# Redesigning a Minibinder Against a SWIM Zinc Finger Protein

The surface covered by the binder was a patchwork of helix, strand and loop, with hydrophobic side chains bordered by lysines and arginines. It belonged to a SWIM zinc finger family protein from Bacteroidota, which the 70-residue minibinder met with its first and third helices. All structures and binding effects described here were computed, and none was measured.

Target sequence: MSEEQTTQLAPDSSSLKAGKDLANDRKWLNYQSNARVLWGEVQGSGKDPYRTQIDLQNIAFKCSCPSRKFPCKHGLGLLFLVAKKNGEIPQVEAEPTWVSEWMNKRTEKIETKAKKEEA

Starting binder sequence: PPLPPDYAEQLRNLERRLERVRGSGNSRLVREAEKYMRKLRNGEIEDEEDIQEALLAILLLIGEIAENAQ

Modelled complex:
């Protein structure tokens, strides 16, 4: 996902600016990816960090932040960070449970939708 | 059920963005974006993740329409 493509996904200019500001290693407690998902934890305004994840195979976003803008600035920020690093980010096979739960639910949903459309 | 206020505002913003690119002559992509917009407006999509996916689908379609226009 390029910087230009990520810019296109921003719902408004304030989200775009905020997302670009979050494209900084110092903002993220951690971030990793595997072949299907990109995820990270980012410090928000509260005590607990926000959990951000992006389905790389069927583009979708989930974030634990309270924002209802979609995609939120944290998802945009994570994509901008990856673009800034030319895709060179830590690769791990193991997913946190909160990532696997979301991805497995999505996979089941996509398969159910595909079967419904075949019928 | 009506869209939560923040999603409803985002939908209105997407409708405005579509109007800026509608005249490109990509009527098929415009019709598909409008299909998602109607489903959201009519409350046909109730699950929050499905609402988010529909909003993202509209964003991607608008981007494609804009690329083909330019």
């Amino acid at each position: 996902m390029s910087e230009e493509q990520t810019t296109q996904l921003a719902p408004d200019s304030s989200s775009l600016k905020a997302g670009k500001d979050l494209a900084n290693d110092r903002k993220w407690l951690n971030y990793q990816s595997n072949a299907r998902v990109l995820w990270g934890e980012v410090q928000g305004s509260g005590k607990d960090p926000y959990r951000t994840q992006i389905d790389l195979q069927n583009i979708a976003f989930k974030c634990s932040c309270p924002s209802r803008k979609f995609p939120c600035k944290h998802g945009l920020g994570l994509l901008f960070l990856v673009a800034k690093k030319n895709g060179e980010i830590p690769q791990v096979e193991a997913e946190p449970t909160w990532v696997s739960e979301w991805m497995n639910k999505r996979t089941e949903k996509i398969e159910t939708k595909a079967k419904k459309e075949e019928a | 059920p009506p869209l939560p206020p923040d999603y409803a505002e985002q939908l209105r913003n997407l409708e405005r963005r579509l109007e800026r690119v509608r005249g490109s002559g990509n009527s098929r992509l415009v019709r598909e974006a409008e299909k998602y917009m109607r489903k959201l407006r009519n409350g046909e999509i109730e699950d929050e993740e499905d609402i988010q996916e529909a909003l993202l689908a509209i964003l991607l379609l608008i981007g494609e329409i804009a690329e083909n226009a330019q």

At the start, the binder's Gln10 lay against target Pro11, its Leu56 against target Ile59, Phe61 and Phe70, and its Leu59 and Leu60 against target Leu9. Its acidic Glu49, Asp50 and Glu53 paired with basic target side chains. Each variant was made by replacing binder residues in the incumbent, the best design up to that point, and was compared with it.

1. In the computational screen, G63S was predicted to leave binding about unchanged. The glycine, in helix 3, had no lasting contact with the target, and the serine only grazed target Gln8. Binder Arg17 gained a hydrogen bond to the backbone of that glutamine, but with no net advantage, the starting design remained the incumbent.

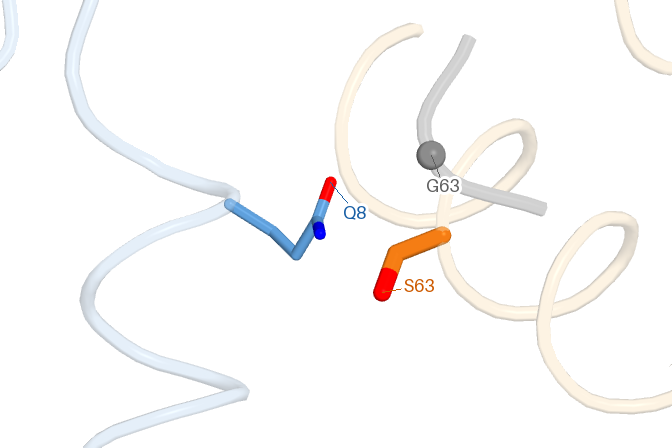
G63S is shown with target Gln8, with the old side chain in gray, the new one in orange and the target in blue. In every panel, a dashed line is a polar contact in that particular model; the description keeps to bonds found in a majority of the models.

2. As a result of Q10L, E53D and L56V, predicted affinity rose greatly. In helix 1, binder Leu10 gave up the glutamine's hydrogen bond to the backbone of target Phe70 and packed against both Phe70 and Pro11, a suitable setting for a nonpolar side chain. In helix 3, Asp53 kept the salt bridge to target Arg106 but not to Lys109, while the smaller Val56 retained the leucine's partners. Binder Asp50 also gained a salt bridge to target Lys113. No replacement could be credited alone, and all three were carried forward.

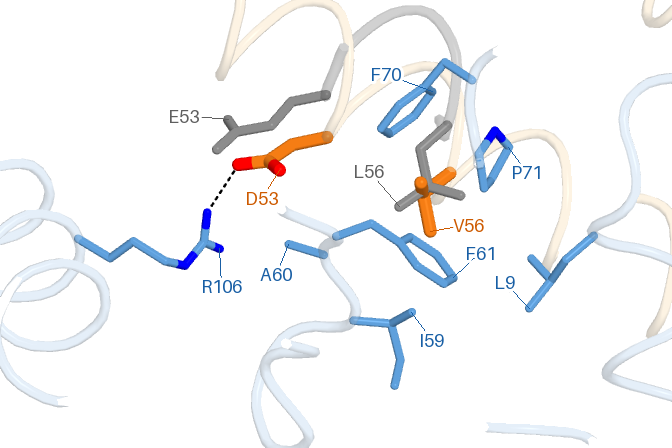
L56V and E53D are shown among target residues including Ile59, Phe61, Phe70 and Arg106.

3. The set Y7H, L10Y and D53Q roughly matched the incumbent in predicted binding. Binder His7 lost most of the tyrosine's packing against target Phe70, whereas Tyr10 added packing with target Leu9 and a hydrogen bond to its backbone. Position 53 left target Arg106 for Asn58. The binder shifted, its Glu49 gaining contacts as Asp50, Val56 and Leu60 lost some. Gains and losses may have cancelled, and the set was not kept.

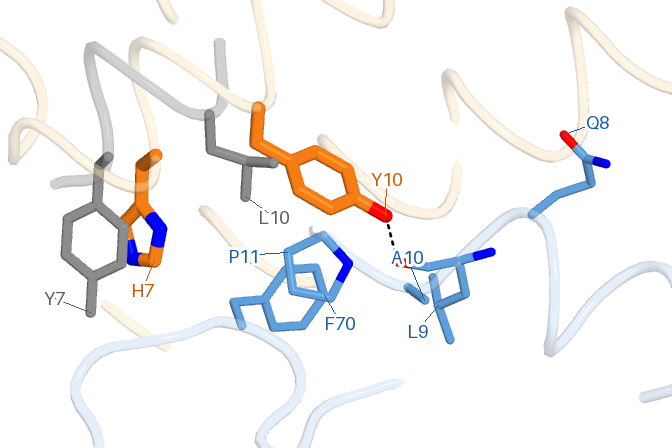
L10Y and Y7H are shown with target Gln8, Leu9, Ala10, Pro11 and Phe70.

4. The D53N change hurt modelled binding and was discarded. Asparagine is about the size of aspartate but uncharged, so the salt bridge to target Arg106 became a hydrogen bond. Binder Asp50 also lost its pairing with target Lys113. This suggested that a negative charge at position 53 was useful, at least when no new contacts made up for its removal.

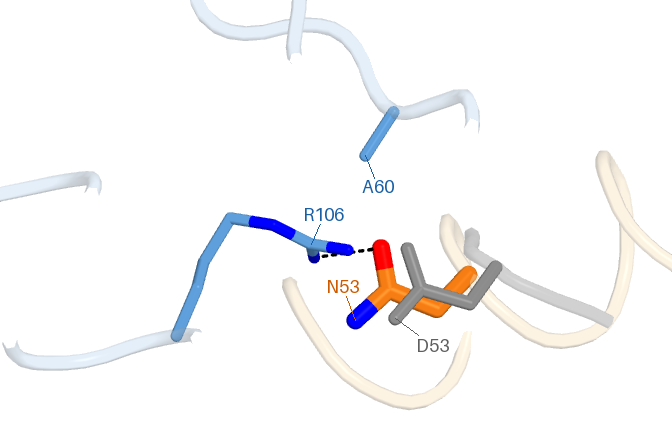
D53N is shown with target Ala60 and Arg106.

5. In the screen, E9R with A66K was predicted to strengthen binding. Binder position 9, in helix 1, made no persistent target contact as either residue, and Lys66, in helix 3, merely brushed target Gln8, which the alanine had not reached. These contacts did not explain the gain. Both replacements entered the new incumbent.

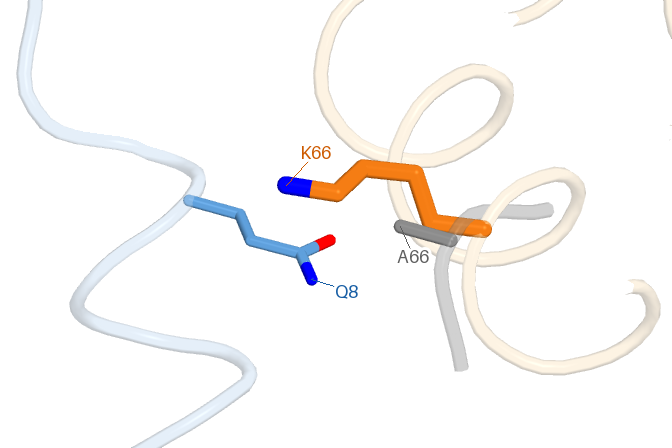
A66K is shown with target Gln8.

6. With R17K and L60I, computed affinity fell sharply. Binder Arg17, in helix 1, had hydrogen-bonded to the backbone of target Gln8 and Ala10; lysine, lacking the broad guanidinium group, held only Gln8. In helix 3, Ile60 kept target Ile59 but lost Leu9, perhaps because isoleucine branches closer to the backbone than leucine does. Binder Leu10 also parted from target Pro11. Either replacement could have been responsible, and neither was kept.

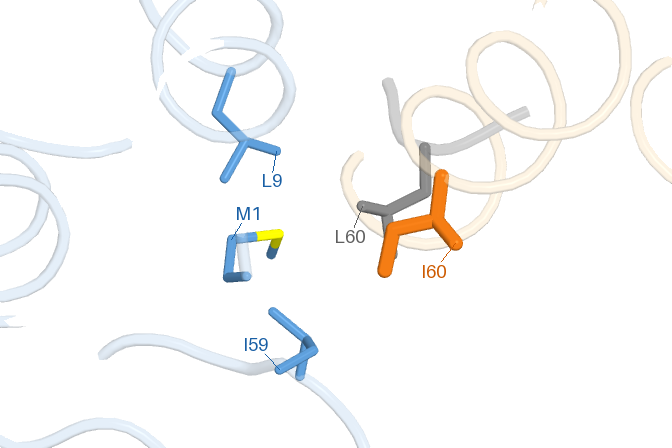
L60I is shown with target Met1, Leu9 and Ile59.

7. The pair E49K and L60F fell far short of the incumbent in predicted binding. Binder Glu49, in helix 3, had hydrogen-bonded to target Trp102, whereas the lysine lay against target Arg106, bringing like charges together. Binder Phe60 kept the leucine's partners and added target Met1, but the binder moved and its Asp6 left target Arg68. Charge repulsion, the bulk of the ring or both may have been at fault. The incumbent stood.

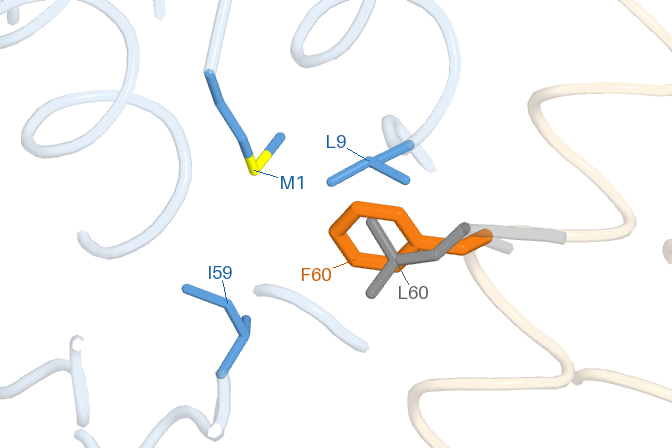
L60F is shown with target Met1, Leu9 and Ile59.

8. The Q52E change was expected to hurt binding. Both side chains rested on target Phe70 from helix 3, but a carboxylate is more costly to shield from water, which may have made it the poorer neighbour for the ring. Although binder Glu49 gained a salt bridge to target Arg106, packing against target Leu9, Pro11 and Arg68 was lost. The binder kept Gln52.

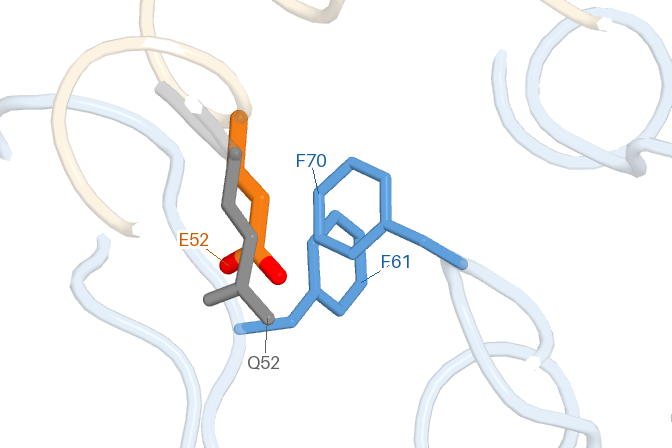
Q52E is shown with target Phe61 and Phe70.

9. The screen predicted weaker binding for R17H, G63A and E67R together. The shorter His17 only skimmed target Gln8, without the arginine's hydrogen bonds to the target backbone. In helix 3, Ala63 packed against target Gln5, while Arg67 lost the glutamate's faint contact there. A new salt bridge from binder Lys66 to target Glu4 apparently could not offset the losses, which included packing against target Pro11, Phe61 and Arg68. The variant was dropped.

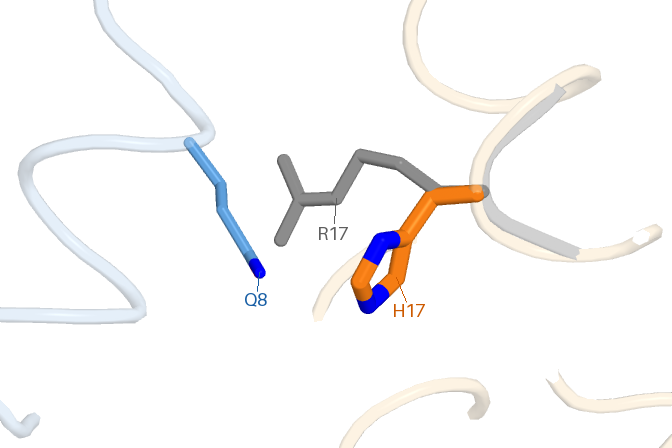
R17H is shown with target Gln8, with the old binder superimposed on the new pose.

10. As a result of R17K, G63A and E67A, modelled affinity decreased greatly. Binder Lys17 again bonded to the backbone of target Gln8 but not Ala10. Its Ala63 scarcely reached target Gln5, and its Ala67 made no stable contact. Binder Leu10 came away from both target Pro11 and Phe70, a loss of hydrophobic packing that may have deepened the decline. The incumbent was retained.

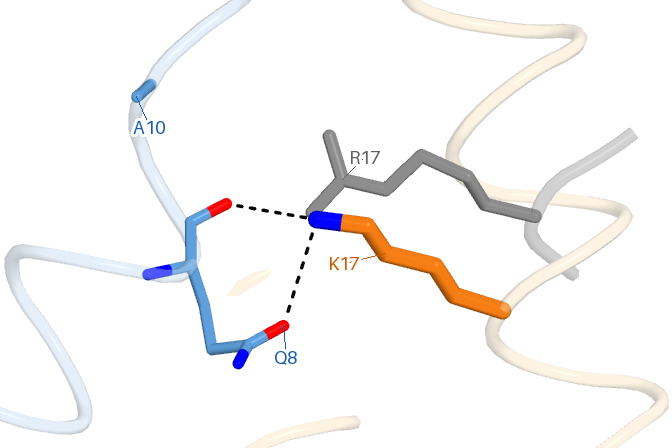
R17K is shown with target Gln8 and Ala10.

11. The set R17K, R22K and N68S underperformed the incumbent in the predictions and was set aside. Binder positions 22 and 68 had no regular target partner before or after, while Lys17 retained only a glancing contact with target Gln8. Binder Leu10 again lost target Pro11, as it had whenever Arg17 was replaced. The arginine therefore seemed to anchor helix 1, although it was never changed alone.

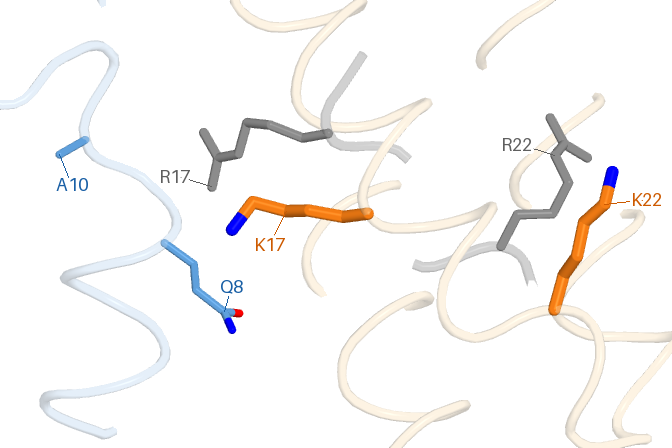
R17K and R22K are shown with target Gln8 and Ala10.

12. The combined L10F and D53P change hurt predicted binding. Binder Phe10 stayed on target Phe70 but exchanged Pro11 for Leu9. Binder Pro53 lay against target Asn58, with no salt bridge to Arg106. Proline lacks the amide hydrogen that helps hold a helix together and may have disturbed helix 3, where Val56 lost target Phe61 and Phe70, and Leu60 lost target Leu9. Neither replacement was carried forward.

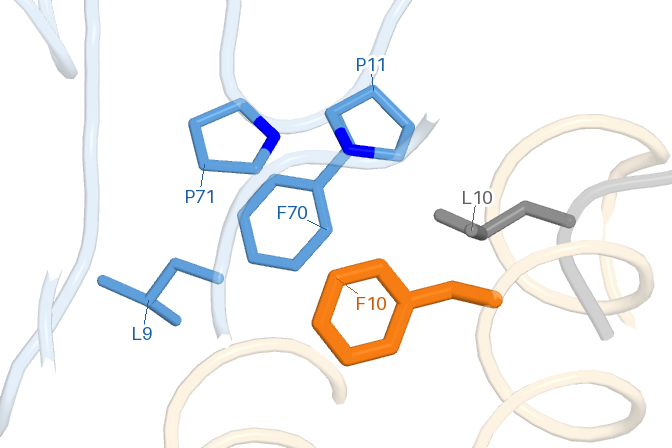
L10F is shown with target Leu9, Pro11, Phe70 and Pro71.

13. In the screen, V56L with L60I was predicted to weaken binding. Despite its greater size, binder Leu56 lost target Ile59 while keeping Phe61 and Phe70. Binder Ile60 again lost target Leu9 and now hardly met target Ile59. Since both positions stayed hydrophobic, shape probably mattered, though the two effects could not be separated. The binder kept Val56 and Leu60.

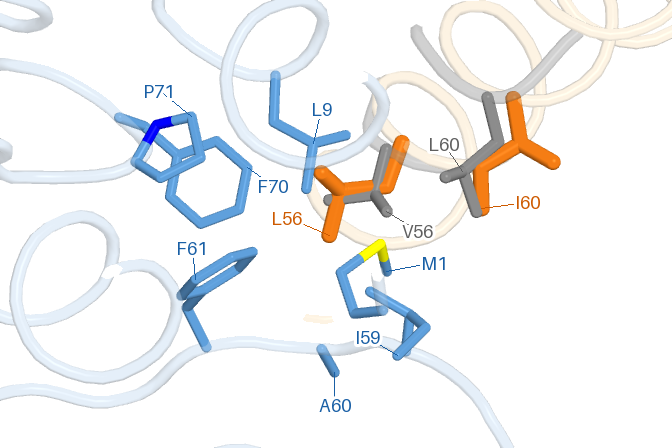
V56L and L60I are shown among target residues including Leu9, Ile59, Phe61 and Phe70.

14. After I62Y, computed affinity held about level. The isoleucine, in helix 3, had not engaged the target, and even the large tyrosine ring made only light contact with target Gln8. The position seemed too peripheral to contribute much, and the incumbent was unchanged.

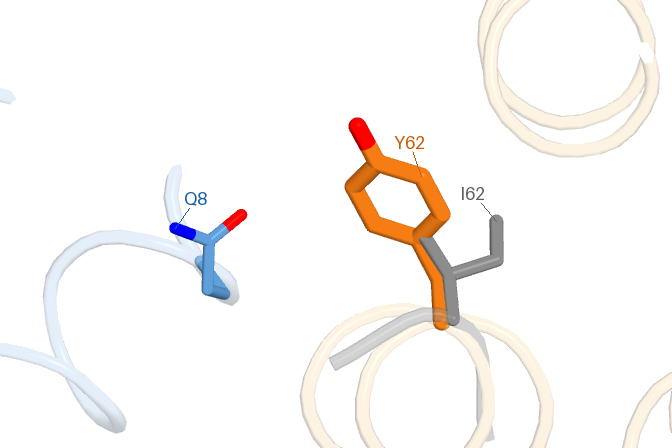
I62Y is shown with target Gln8.

15. The set E49Q, D50S and D53S was predicted to bind about as well as the incumbent. The salt bridges from binder positions 50 and 53 disappeared, and the binder settled differently. Its Gln49 kept the hydrogen bond to target Trp102 and added one to the backbone of Phe61, while its Ser53 bonded to target Arg106 and the backbone of Asn58 and Ile59. Helix 1 lost some contacts. The new hydrogen bonds apparently compensated for the missing charges, but the set offered no advantage and was not adopted.

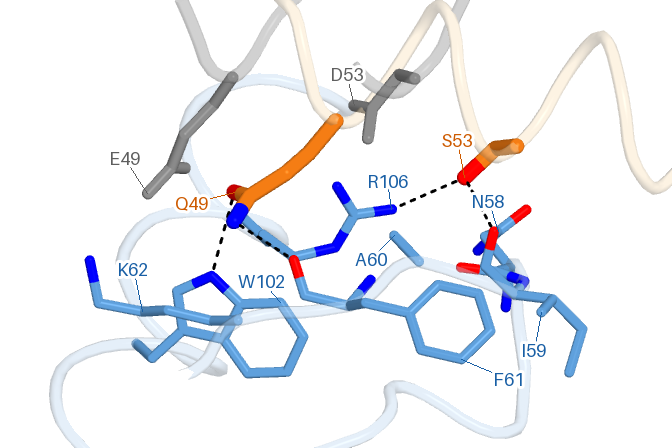
E49Q and D53S are shown among target residues including Asn58, Ile59, Phe61, Trp102 and Arg106.

16. The E49Y and K66A change badly hurt modelled binding. Binder Tyr49 packed against target Ala60, Lys62 and Trp102 but lacked the glutamate's hydrogen bond to the tryptophan, and binder Ala66 lost the lysine's slight contact with target Gln8. The binder was displaced, giving up contacts with target Pro11, Arg68 and the Gln8 backbone. The ring may have been too bulky for the site, though removing Lys66 could also have contributed. The incumbent stayed.

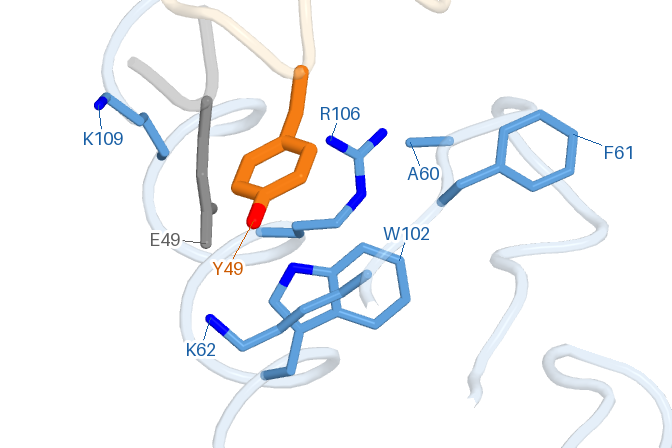
E49Y is shown among target residues including Ala60, Lys62 and Trp102.

17. The screen predicted stronger binding for L59M. The leucine, in helix 3, had rested against target Leu9; methionine preserved that contact and also reached target Pro71. Its longer, flexible, unbranched side chain probably suited the space between these nonpolar residues. As the only replacement, it could be credited with the gain, and this variant became the incumbent.

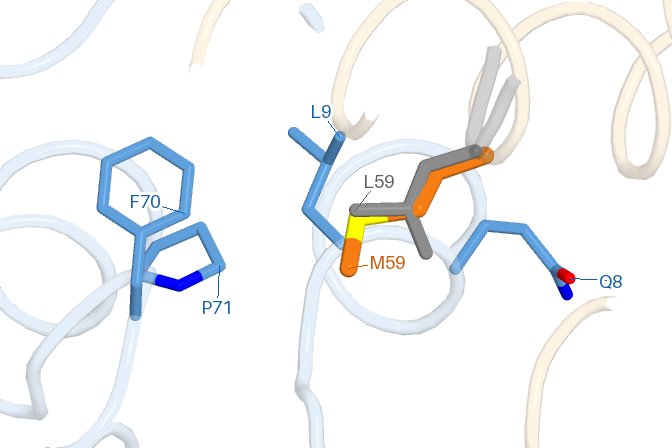
L59M is shown with target Gln8, Leu9, Phe70 and Pro71.

18. As a result of D6N and M59L, predicted affinity dropped steeply. In helix 1, Asn6 packed against target Arg68 and hydrogen-bonded to its backbone, where the aspartate had made only marginal contact. The restored binder Leu59 kept target Leu9 but lost Pro71. That reversal probably accounted for part of the drop, but the contacts did not explain its full size. Neither replacement was kept.

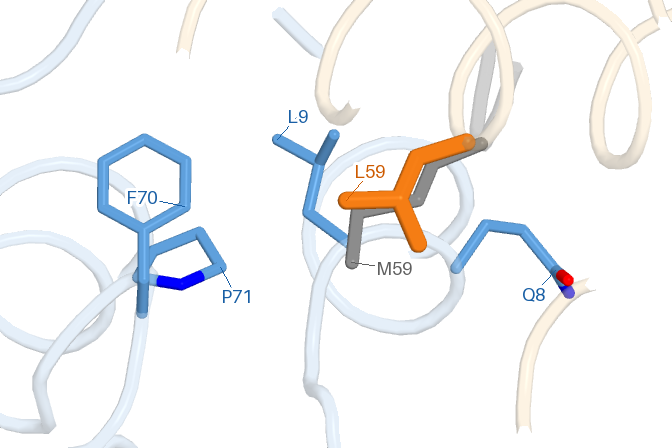
M59L is shown with target Gln8, Leu9, Phe70 and Pro71.

The best design was variant 17, which carried E9R, Q10L, E53D, L56V, L59M and A66K. It was predicted to bind far better than the starting design, and its interface was modelled with confidence.

Final binder sequence: PPLPPDYARLLRNLERRLERVRGSGNSRLVREAEKYMRKLRNGEIEDEEDIQDALVAIMLLIGEIKENAQ

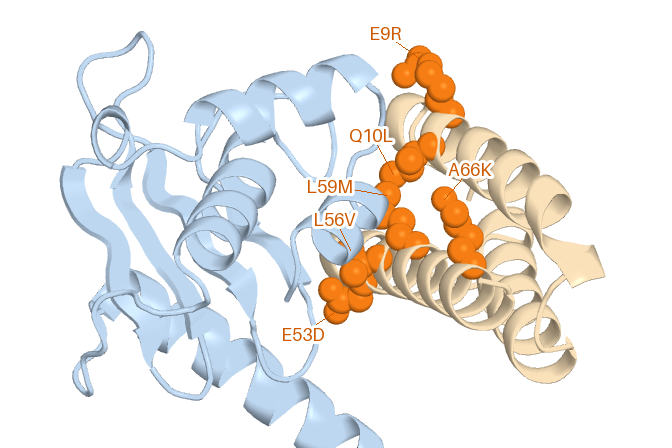
The final complex is shown with the target in pale blue, the binder in pale orange and the side chains that differ from the start as orange spheres.

Against this target, the predictions favored a closely fitted hydrophobic centre. In binder helix 1, Tyr7 and Leu10 covered target Phe70, with the leucine also on target Pro11. In helix 3, neutral Gln52 lay against target Phe70, compact Val56 against target Ile59, Phe61 and Phe70, flexible Met59 against target Leu9 and Pro71, and Leu60 against target Leu9 and Ile59.

Around that centre, they favored binder Arg17 for bonding to the target backbone at Gln8, and a hydrogen-bond acceptor at position 49 for target Trp102. Acidic binder residues at 47, 49, 50 and 53 complemented target Lys62, Arg106, Lys109 and Lys113, although a neutral hydrogen-bonding set at the last three positions did about as well.

The predictions disfavored glutamate at binder position 52 and a lone change to asparagine at 53. On the weaker evidence of combined replacements, they also argued against lysine or histidine at 17, lysine or tyrosine at 49, proline at 53, and isoleucine or phenylalanine at 60.